# Nanobody designs against a DUF86 domain-containing protein

The target is a DUF86 domain-containing protein from Cyanobacteriota.

Target sequence: MITDRDRQSLVDIINSITLAGEYLQHKSQADFEQDPILQDAIIRRIEIVGEAAARLSETARNEMQAVSWKQIIGMRNIMIHQYDRVDLQLVWDTVTQAFPRLIQSLQPYL

Starting nanobody, numbered sequentially rather than by an antibody scheme: EVQLVESGGGLVQPGGSLTLSCAASGFTYNVLYSAWYRQAPGKKRELVAGILPGGFKNYDDSVKGRFTISRDNAKNSVYLQMNSLRAEDTAVYYCARLLLISPTELRWVWGQGTLVTVSS

Folding the sequences together gives this model.
């Protein structure tokens, strides 16, 4: 069963997804790619999502099988491990495409 | 108390267009996600389209390219533009919002629905 601690992690995930979207409001992909401060802020939101997903109990993750938790938990590692070079296209696609879908997938459990 | 009221439903011929509106009243300033769902007779309620406060959107595959979700924050309203309507789009359409009620509590708020019928 999803515990109160698991629900707190879900709140952290959704709030960080929403903040990342707000940070990119009215920004083009070119704007994002030319702004290192914005890039750092977005990457931090993604790290928080991954950390909160990792804190979910194994029981909670198993109940939410519509969500690819392994992919979410590992996404920060993919973005950072390229010799300190950040894959900005992947970061952009995560916030603009993957995060809206993640909220949709979480809806039944909220 | 937050209330969502849908409008704009009706009878339309295949290939036609409708615009659905969802007006919110009451307390709504921690909106994390706004969405349109639909439920056809005998079927489960399913997502049609969603929009984040930053403007990023997601759509069900069956409506991509035909439907557009949009938001007007000044009017506290969310819209669904439905073009190229098909018989399978016939359903009751519900607007929904995911609210952050407190630092630790989320809540979905749903409207009562508006019927869209696509028939020749």
């Amino acid at each position: 069963m999803i515990t109160d601690r698991d629900r707190q992690s879900l709140v952290d995930i959704i709030n960080s997804i929403t903040l990342a979207g707000e940070y990119l409001q009215h920004k083009s992909q070119a704007d994002f790619e030319q702004d290192p401060i914005l890039q750092d802020a977005i990457i931090r939101r993604i790290e928080i999502v991954g950390e909160a997903a990792a804190r979910l109990s194994e029981t909670a993750r198993n109940e939410m099988q519509a969500v690819s938790w392994k992919q979410i938990i590992g996404m920060r590692n993919i973005m950072i491990h390229q010799y300190d070079r950040v894959d900005l296209q992947l970061v952009w696609d995560t916030v603009t495409q993957a995060f809206p879908r993640l909220i949709q997938s979480l809806q039944p459990y909220l | 108390e937050v209330q969502l009221v849908e409008s704009g439903g009706g009878l339309v011929q295949p290939g036609g267009s409708l615009t659905l509106s969802c007006a919110a009243s009451g307390f709504t300033y921690n909106v994390l996600y706004s969405a349109w769902y639909r439920q056809a007779p005998g079927k489960k309620r399913e997502l049609v389209a969603g929009i984040l406060p930053g403007g990023f959107k997601n759509y069900d595959d069956s409506v991509k390219g035909r439907f557009t979700i949009s938001r007007d924050n000044a009017k506290n309203s969310v819209y669904l533009q439905m073009n190229s309507l098909r018989a399978e789009d016939t359903a009751v359409y519900y607007c929904a919002r995911l609210l952050l009620i407190s630092p630790t509590e989320l809540r979905w708020v749903w409207g009562q629905g508006t019927l869209v019928t696509v028939s020749s």

All structures and effects on binding described here are computed, not measured.

## Leu52→Ile

With Leu52→Ile in CDR2, the nanobody is predicted to bind more tightly, and this design becomes the template for further substitutions. Leucine lies against target Ile17, Pro100 and Ile103, whereas isoleucine keeps only Pro100. Binder Asn58 now reaches target Arg101 and binder Trp108 reaches target Leu110, although the binder's Leu32 backbone loses its hydrogen bond to target Thr18. The benefit may come from how the wider interface settles.

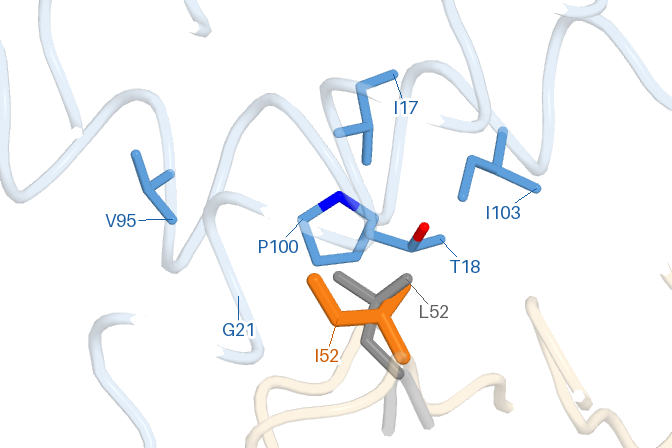
Leu52→Ile is shown with the old side chain in gray, the new one in orange, and target residues including Ile17, Pro100 and Ile103 in blue. These views use one predicted model apiece and draw its polar contacts as dashes; only those that persist from model to model count as bonds in the text.

## Trp108→Leu

Trp108→Leu in CDR3 scores far below the template and is dropped. Tryptophan spans target Gln107 and Leu110, while leucine meets only Gln107. A new hydrogen bond from binder Tyr37 to target Gln107 apparently cannot make up for the missing aromatic surface.

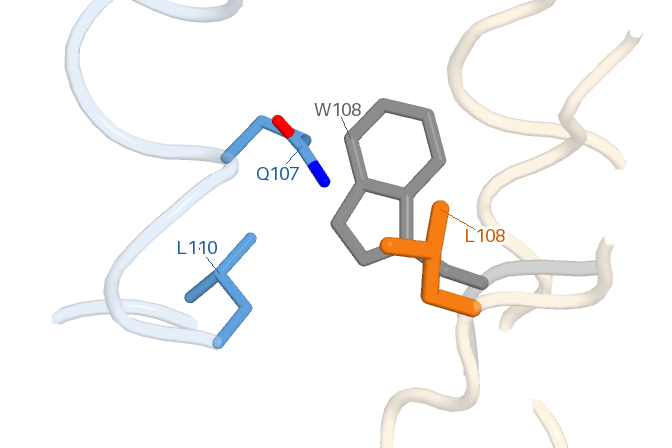
Trp108→Leu is shown beside target Gln107 and Leu110.

## Asn30→Arg/Leu32→Asp/Lys57→Thr

Predicted affinity is higher with Asn30→Arg/Leu32→Asp/Lys57→Thr, and all three enter the template. In CDR1, Asn30 has no steady partner, but the longer arginine hydrogen-bonds to target Asn15 and rests against Thr18. Binder Asp32 stays against target Ile14 and trades leucine's packing with Thr18 for a hydrogen bond. CDR2 position 57 only grazes the target with either residue. The new polar contacts are a plausible cause, though no substitution is isolated.

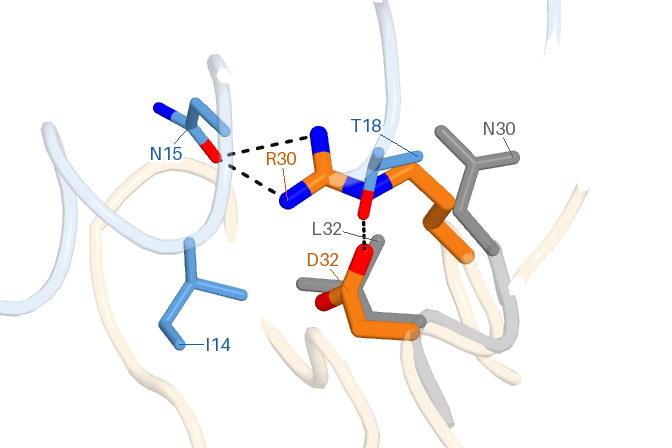
Asn30→Arg and Leu32→Asp appear with target Ile14, Asn15 and Thr18.

## Gly54→Ala/Leu106→Asp

The Gly54→Ala/Leu106→Asp design is far less likely to bind, by the model, so the template stands. It cannot be placed reliably on the target, leaving only the old contacts as evidence. In CDR3, Leu106 covers target Val11 and Ile14, a hydrophobic surface that should suit a carboxylate poorly. In CDR2, Gly54 skirts target Gly21, Glu22 and Gln25, where a methyl group may not fit. Either substitution could be responsible.

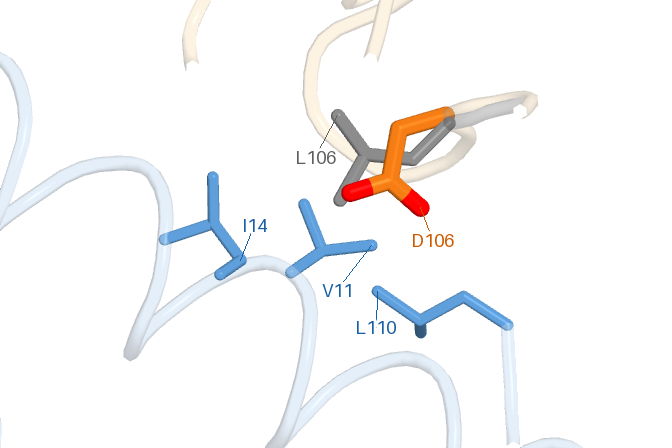
Leu106→Asp is laid onto the template's pose beside target Val11, Ile14 and Leu110.

## Thr57→Leu/Trp108→Thr

Thr57→Leu/Trp108→Thr is predicted to be deleterious and is not kept. Binder position 57 remains peripheral, while Thr108 retains target Gln107 but loses Leu110. Binder Tyr33 and Tyr37 gain contact with target Gln107, and binder Asn58 parts from target Arg101. Removal of the ring at 108 is the likelier cause, given the result with leucine.

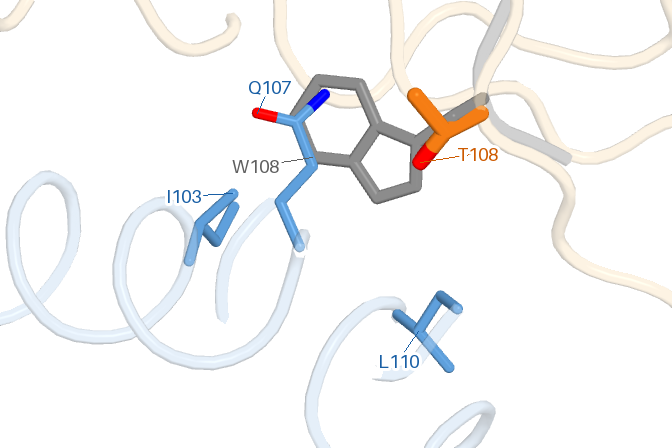
Trp108→Thr is drawn with target Ile103, Gln107 and Leu110.

## Leu106→Met

Leu106→Met scores level with the template, which is retained. Methionine covers target Val11 and Ile14 as leucine does, suggesting that this patch accepts another hydrophobic shape. Binder Trp108 loses touch with target Leu110 at no evident cost.

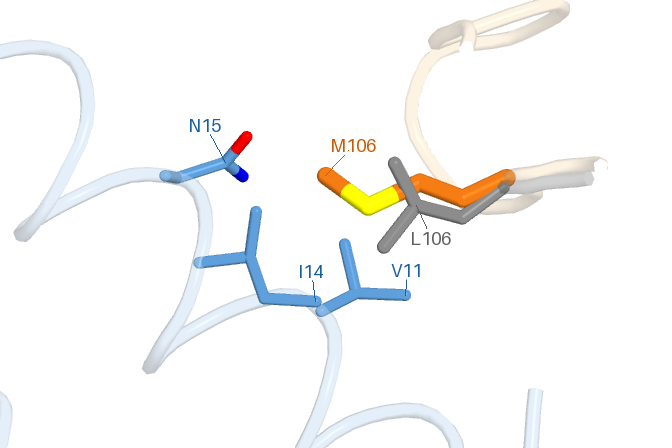
Leu106→Met appears alongside target Val11, Ile14 and Asn15.

## Asp32→Ala/Trp108→Phe

Asp32→Ala/Trp108→Phe is predicted to be beneficial and gives the new template. Alanine gives up aspartate's hydrogen bond to target Thr18 and only brushes Ile14. Nearby, binder Arg30 leaves target Thr18 and forms a salt bridge with Glu22, which may contribute to the gain.

Phenylalanine keeps target Gln107, now also met by binder Tyr37, but loses target Leu110 just as leucine and threonine do. An aromatic ring at 108 therefore seems more important than reaching Leu110. Neither substitution can take the credit alone.

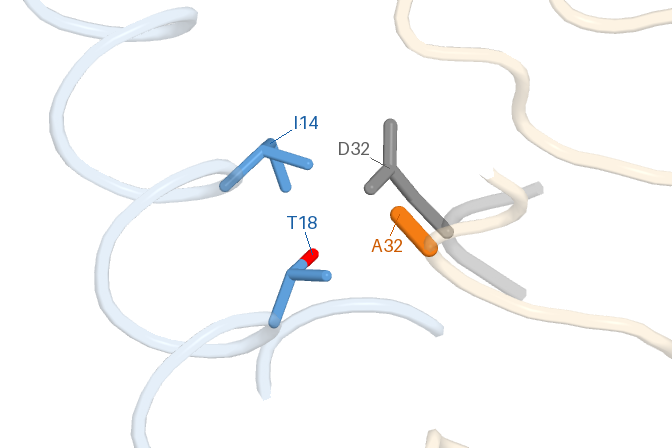
Asp32→Ala is shown with target Ile14 and Thr18.

## Leu106→Ala/Phe108→Trp

Predicted affinity is about the same with Leu106→Ala/Phe108→Trp, and neither is adopted. Alanine scarcely reaches target Val11 and Ile14, while tryptophan regains Leu110. Among other shifts, binder Leu100 meets target Ile14, and binder Asn58 loses its hydrogen bond to target Gln104. Gains may offset losses, but a large side chain at 106 appears dispensable here.

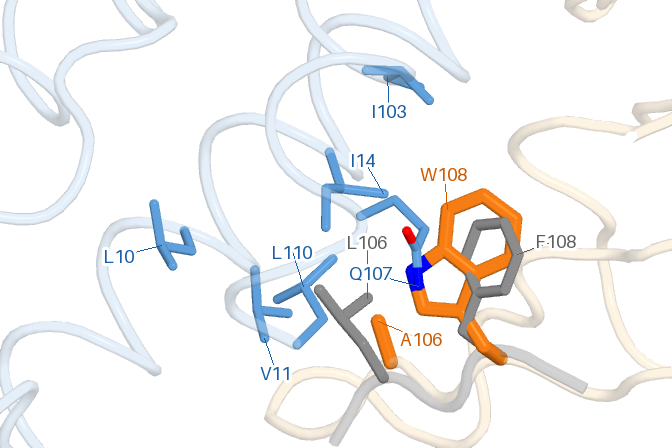
Leu106→Ala and Phe108→Trp are drawn with target residues including Val11, Ile14, Gln107 and Leu110.

## Pro103→Leu

Pro103→Leu in CDR3 is predicted to be neutral, so proline stays. Both residues hydrogen-bond to target Gln8 through the backbone, which probably explains why the side chain makes little difference.

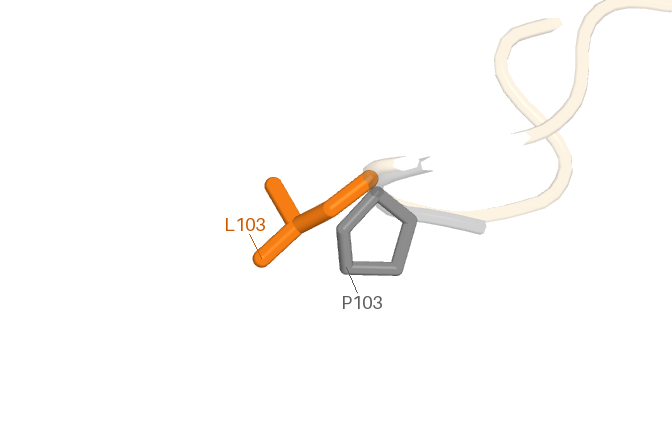
Pro103→Leu is shown with no target residue close enough to draw.

## Asn58→Asp/Leu106→Val/Phe108→Trp

By the model, Asn58→Asp/Leu106→Val/Phe108→Trp is about as likely to bind as the template, which remains in place. Aspartate keeps target Pro100 and loses the hydrogen bond to Gln104, touching Arg101 instead without a salt bridge. Valine still covers target Val11 and Ile14, and both it and tryptophan reach Leu110. The binder's Pro103 backbone switches from target Gln8 to Asn15, which binder Arg30 releases. Again, extra contact with target Leu110 brings no net gain.

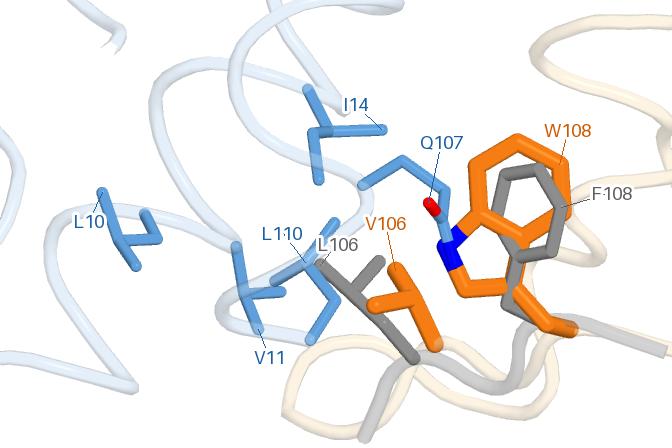
Leu106→Val and Phe108→Trp appear with target residues including Val11, Ile14, Gln107 and Leu110.

## Gly54→Tyr

The Gly54→Tyr design is predicted to bind much more weakly and is set aside. Tyrosine lies across target Gly21, Glu22 and Gln25, but glycine's backbone hydrogen bond to Gln25 disappears, and binder Pro53 loses target Glu22. The turn probably needs glycine's small size or backbone freedom to approach the helix, which would also fit the design containing Ala54.

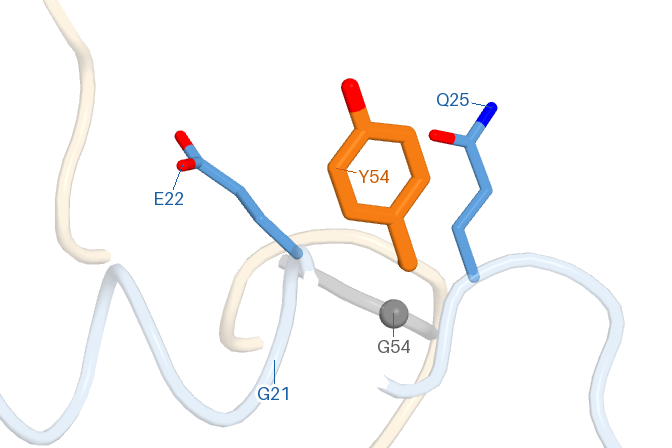
Gly54→Tyr is shown beside target Gly21, Glu22 and Gln25.

## Thr104→Asn

Thr104→Asn in CDR3 leaves predicted affinity essentially unchanged and is not carried forward. Threonine rests against target Gln8, whereas asparagine hydrogen-bonds to it. The binder's Pro103 backbone loses its own bond to that glutamine, so one polar contact seems to replace another.

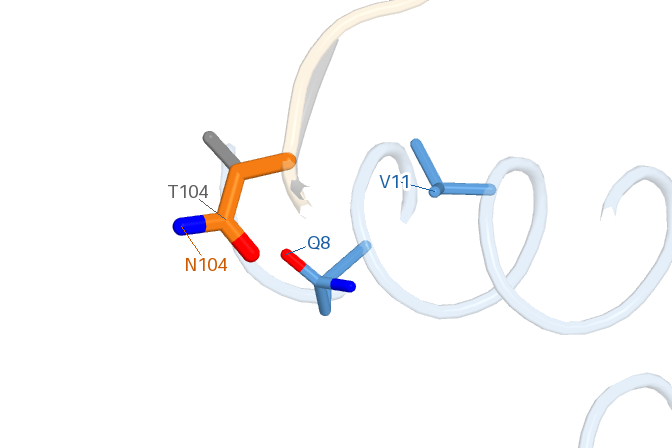
Thr104→Asn is drawn with target Gln8 and Val11.

## Phe56→Val

Phe56→Val in CDR2 scores below the template, which keeps phenylalanine. The ring sits among target Leu24, Trp92, Val95 and Thr96, while valine reaches only Thr96 and Pro100. The hydrogen bond from binder Gly54 to target Gln25 also goes. A large hydrophobic group probably both fills this patch and steadies the neighboring turn.

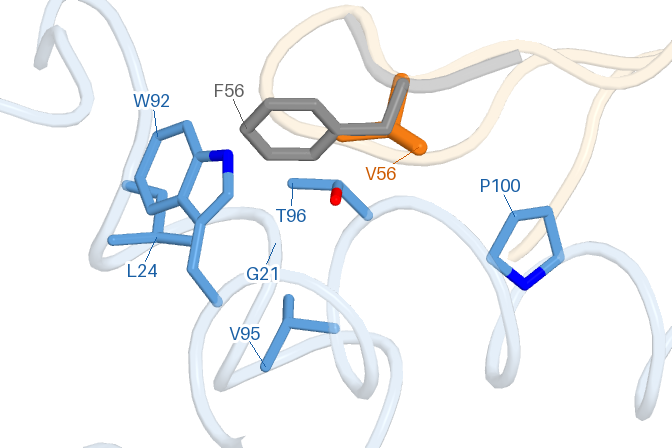
Phe56→Val appears among target residues including Leu24, Trp92, Val95, Thr96 and Pro100.

## Val31→Gln

The prediction for Val31→Gln in CDR1 is neutral, and the template is unchanged. Valine only grazes target Thr18 and glutamine finds no lasting partner, consistent with a position that contributes little to the interface.

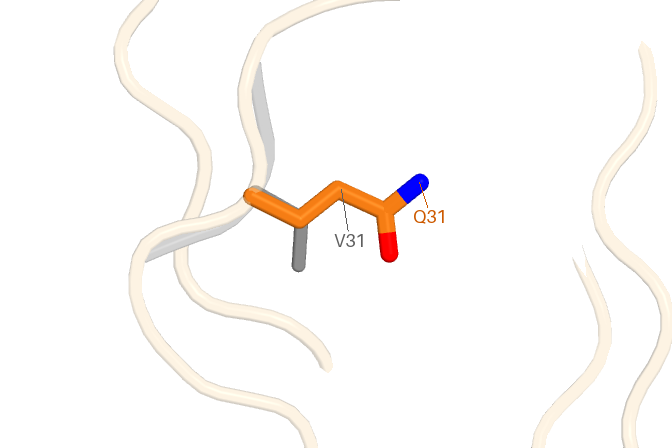
Val31→Gln is shown without target residues, as none is near enough to draw.

## Ala32→Leu/Pro103→Arg/Thr104→Asn

Predicted affinity is lower with Ala32→Leu/Pro103→Arg/Thr104→Asn, so none is kept. Leucine restores packing against target Ile14 and Thr18, but binder Arg103 and Asn104 only skim target Gln8, losing the template's hydrogen bond and packing there. In CDR2, Gly54 loses its bond to target Gln25 and Phe56 parts from target Trp92. Since Thr104→Asn alone is neutral, bulk at 32 or arginine at 103 is more suspect, though their effects cannot be separated.

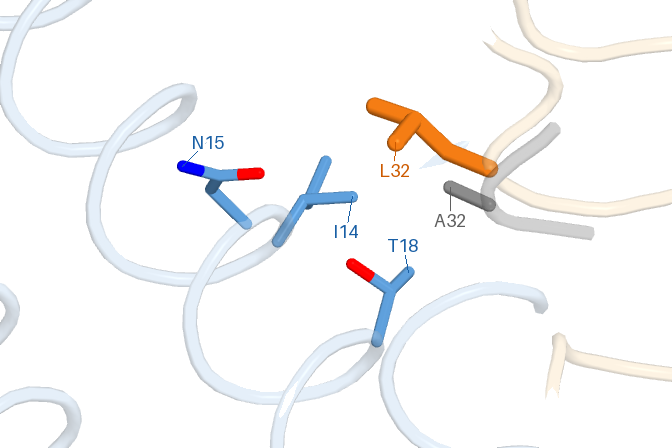
Ala32→Leu is drawn beside target Ile14, Asn15 and Thr18.

## Leu98→His

Leu98→His in CDR3 makes the nanobody less likely to bind, by the model, and leucine stays. Leucine bridges target Ile14 and Leu110, whereas histidine meets Gln107 and Leu110. Binder Leu106 also loses target Val11 while gaining Leu110. The rigid, polar ring may fit this largely hydrophobic spot poorly.

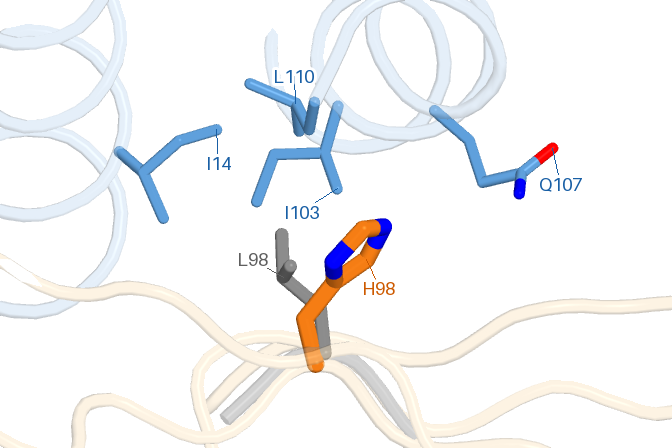
Leu98→His appears with target Ile14, Ile103, Gln107 and Leu110.

## Leu98→Arg/Leu100→Ile

Leu98→Arg/Leu100→Ile scores on a par with the template and does not replace it. At binder position 100, either residue touches target Thr18. Like histidine, arginine loses target Ile14 and lies against Gln107 and Leu110, but it also hydrogen-bonds to the side chain and backbone of Gln107. Those bonds may supply the compensation that histidine lacks, although a contribution from isoleucine cannot be excluded.

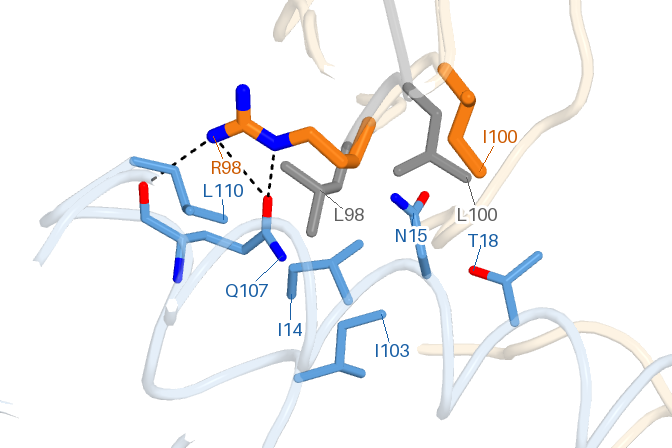
Leu98→Arg and Leu100→Ile are shown with target residues including Ile14, Thr18, Gln107 and Leu110.

## Asn30→Arg/Leu32→Ala/Leu52→Ile/Lys57→Thr/Trp108→Phe

The best design overall is the template established by Asp32→Ala/Trp108→Phe. It carries five substitutions, scores far above the starting nanobody and has a confidently predicted interface.

Final sequence: EVQLVESGGGLVQPGGSLTLSCAASGFTYRVAYSAWYRQAPGKKRELVAGIIPGGFTNYDDSVKGRFTISRDNAKNSVYLQMNSLRAEDTAVYYCARLLLISPTELRFVWGQGTLVTVSS

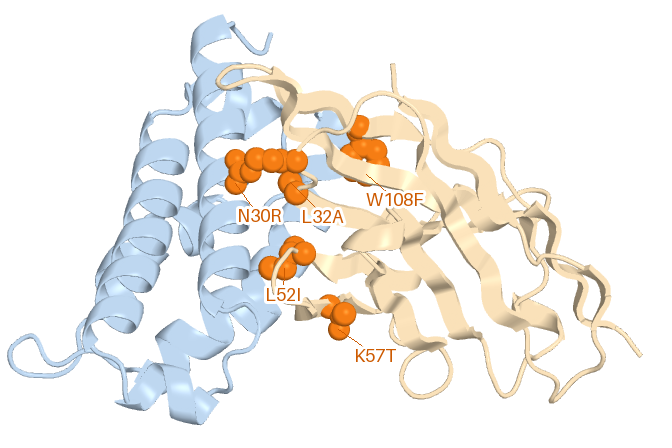
The whole complex is shown with the target in pale blue, the binder in pale orange and the side chains that differ from the start as orange spheres.

## What the predictions favor against this target

The predictions favor hydrophobic coverage of the target's helices, with polar contacts around it. In CDR2, that means glycine at 54 for a backbone hydrogen bond to target Gln25, a large hydrophobic residue such as phenylalanine at 56 for the patch around target Leu24 and Trp92, and isoleucine over leucine at 52 beside target Pro100.

In CDR3, they favor an aromatic residue at 108 against target Gln107. Leucine at 98 suits target Ile14 and Leu110, with arginine a possible alternative. Position 106, facing target Val11 and Ile14, accepts leucine or methionine, and also valine or alanine in designs carrying Trp108.

In CDR1, the preferred combination is a small residue at 32 with Arg30 reaching target Asn15 and Glu22, though the evidence comes only from combined substitutions. Binder positions 31, 103 and 104 tolerate the single substitutions tried.

The clearest things to avoid in the binder are bulk at 54, loss of the ring at 108, a small side chain at 56 and histidine at 98. Alanine at 54 and aspartate at 106 also warrant caution, although they are tested only together.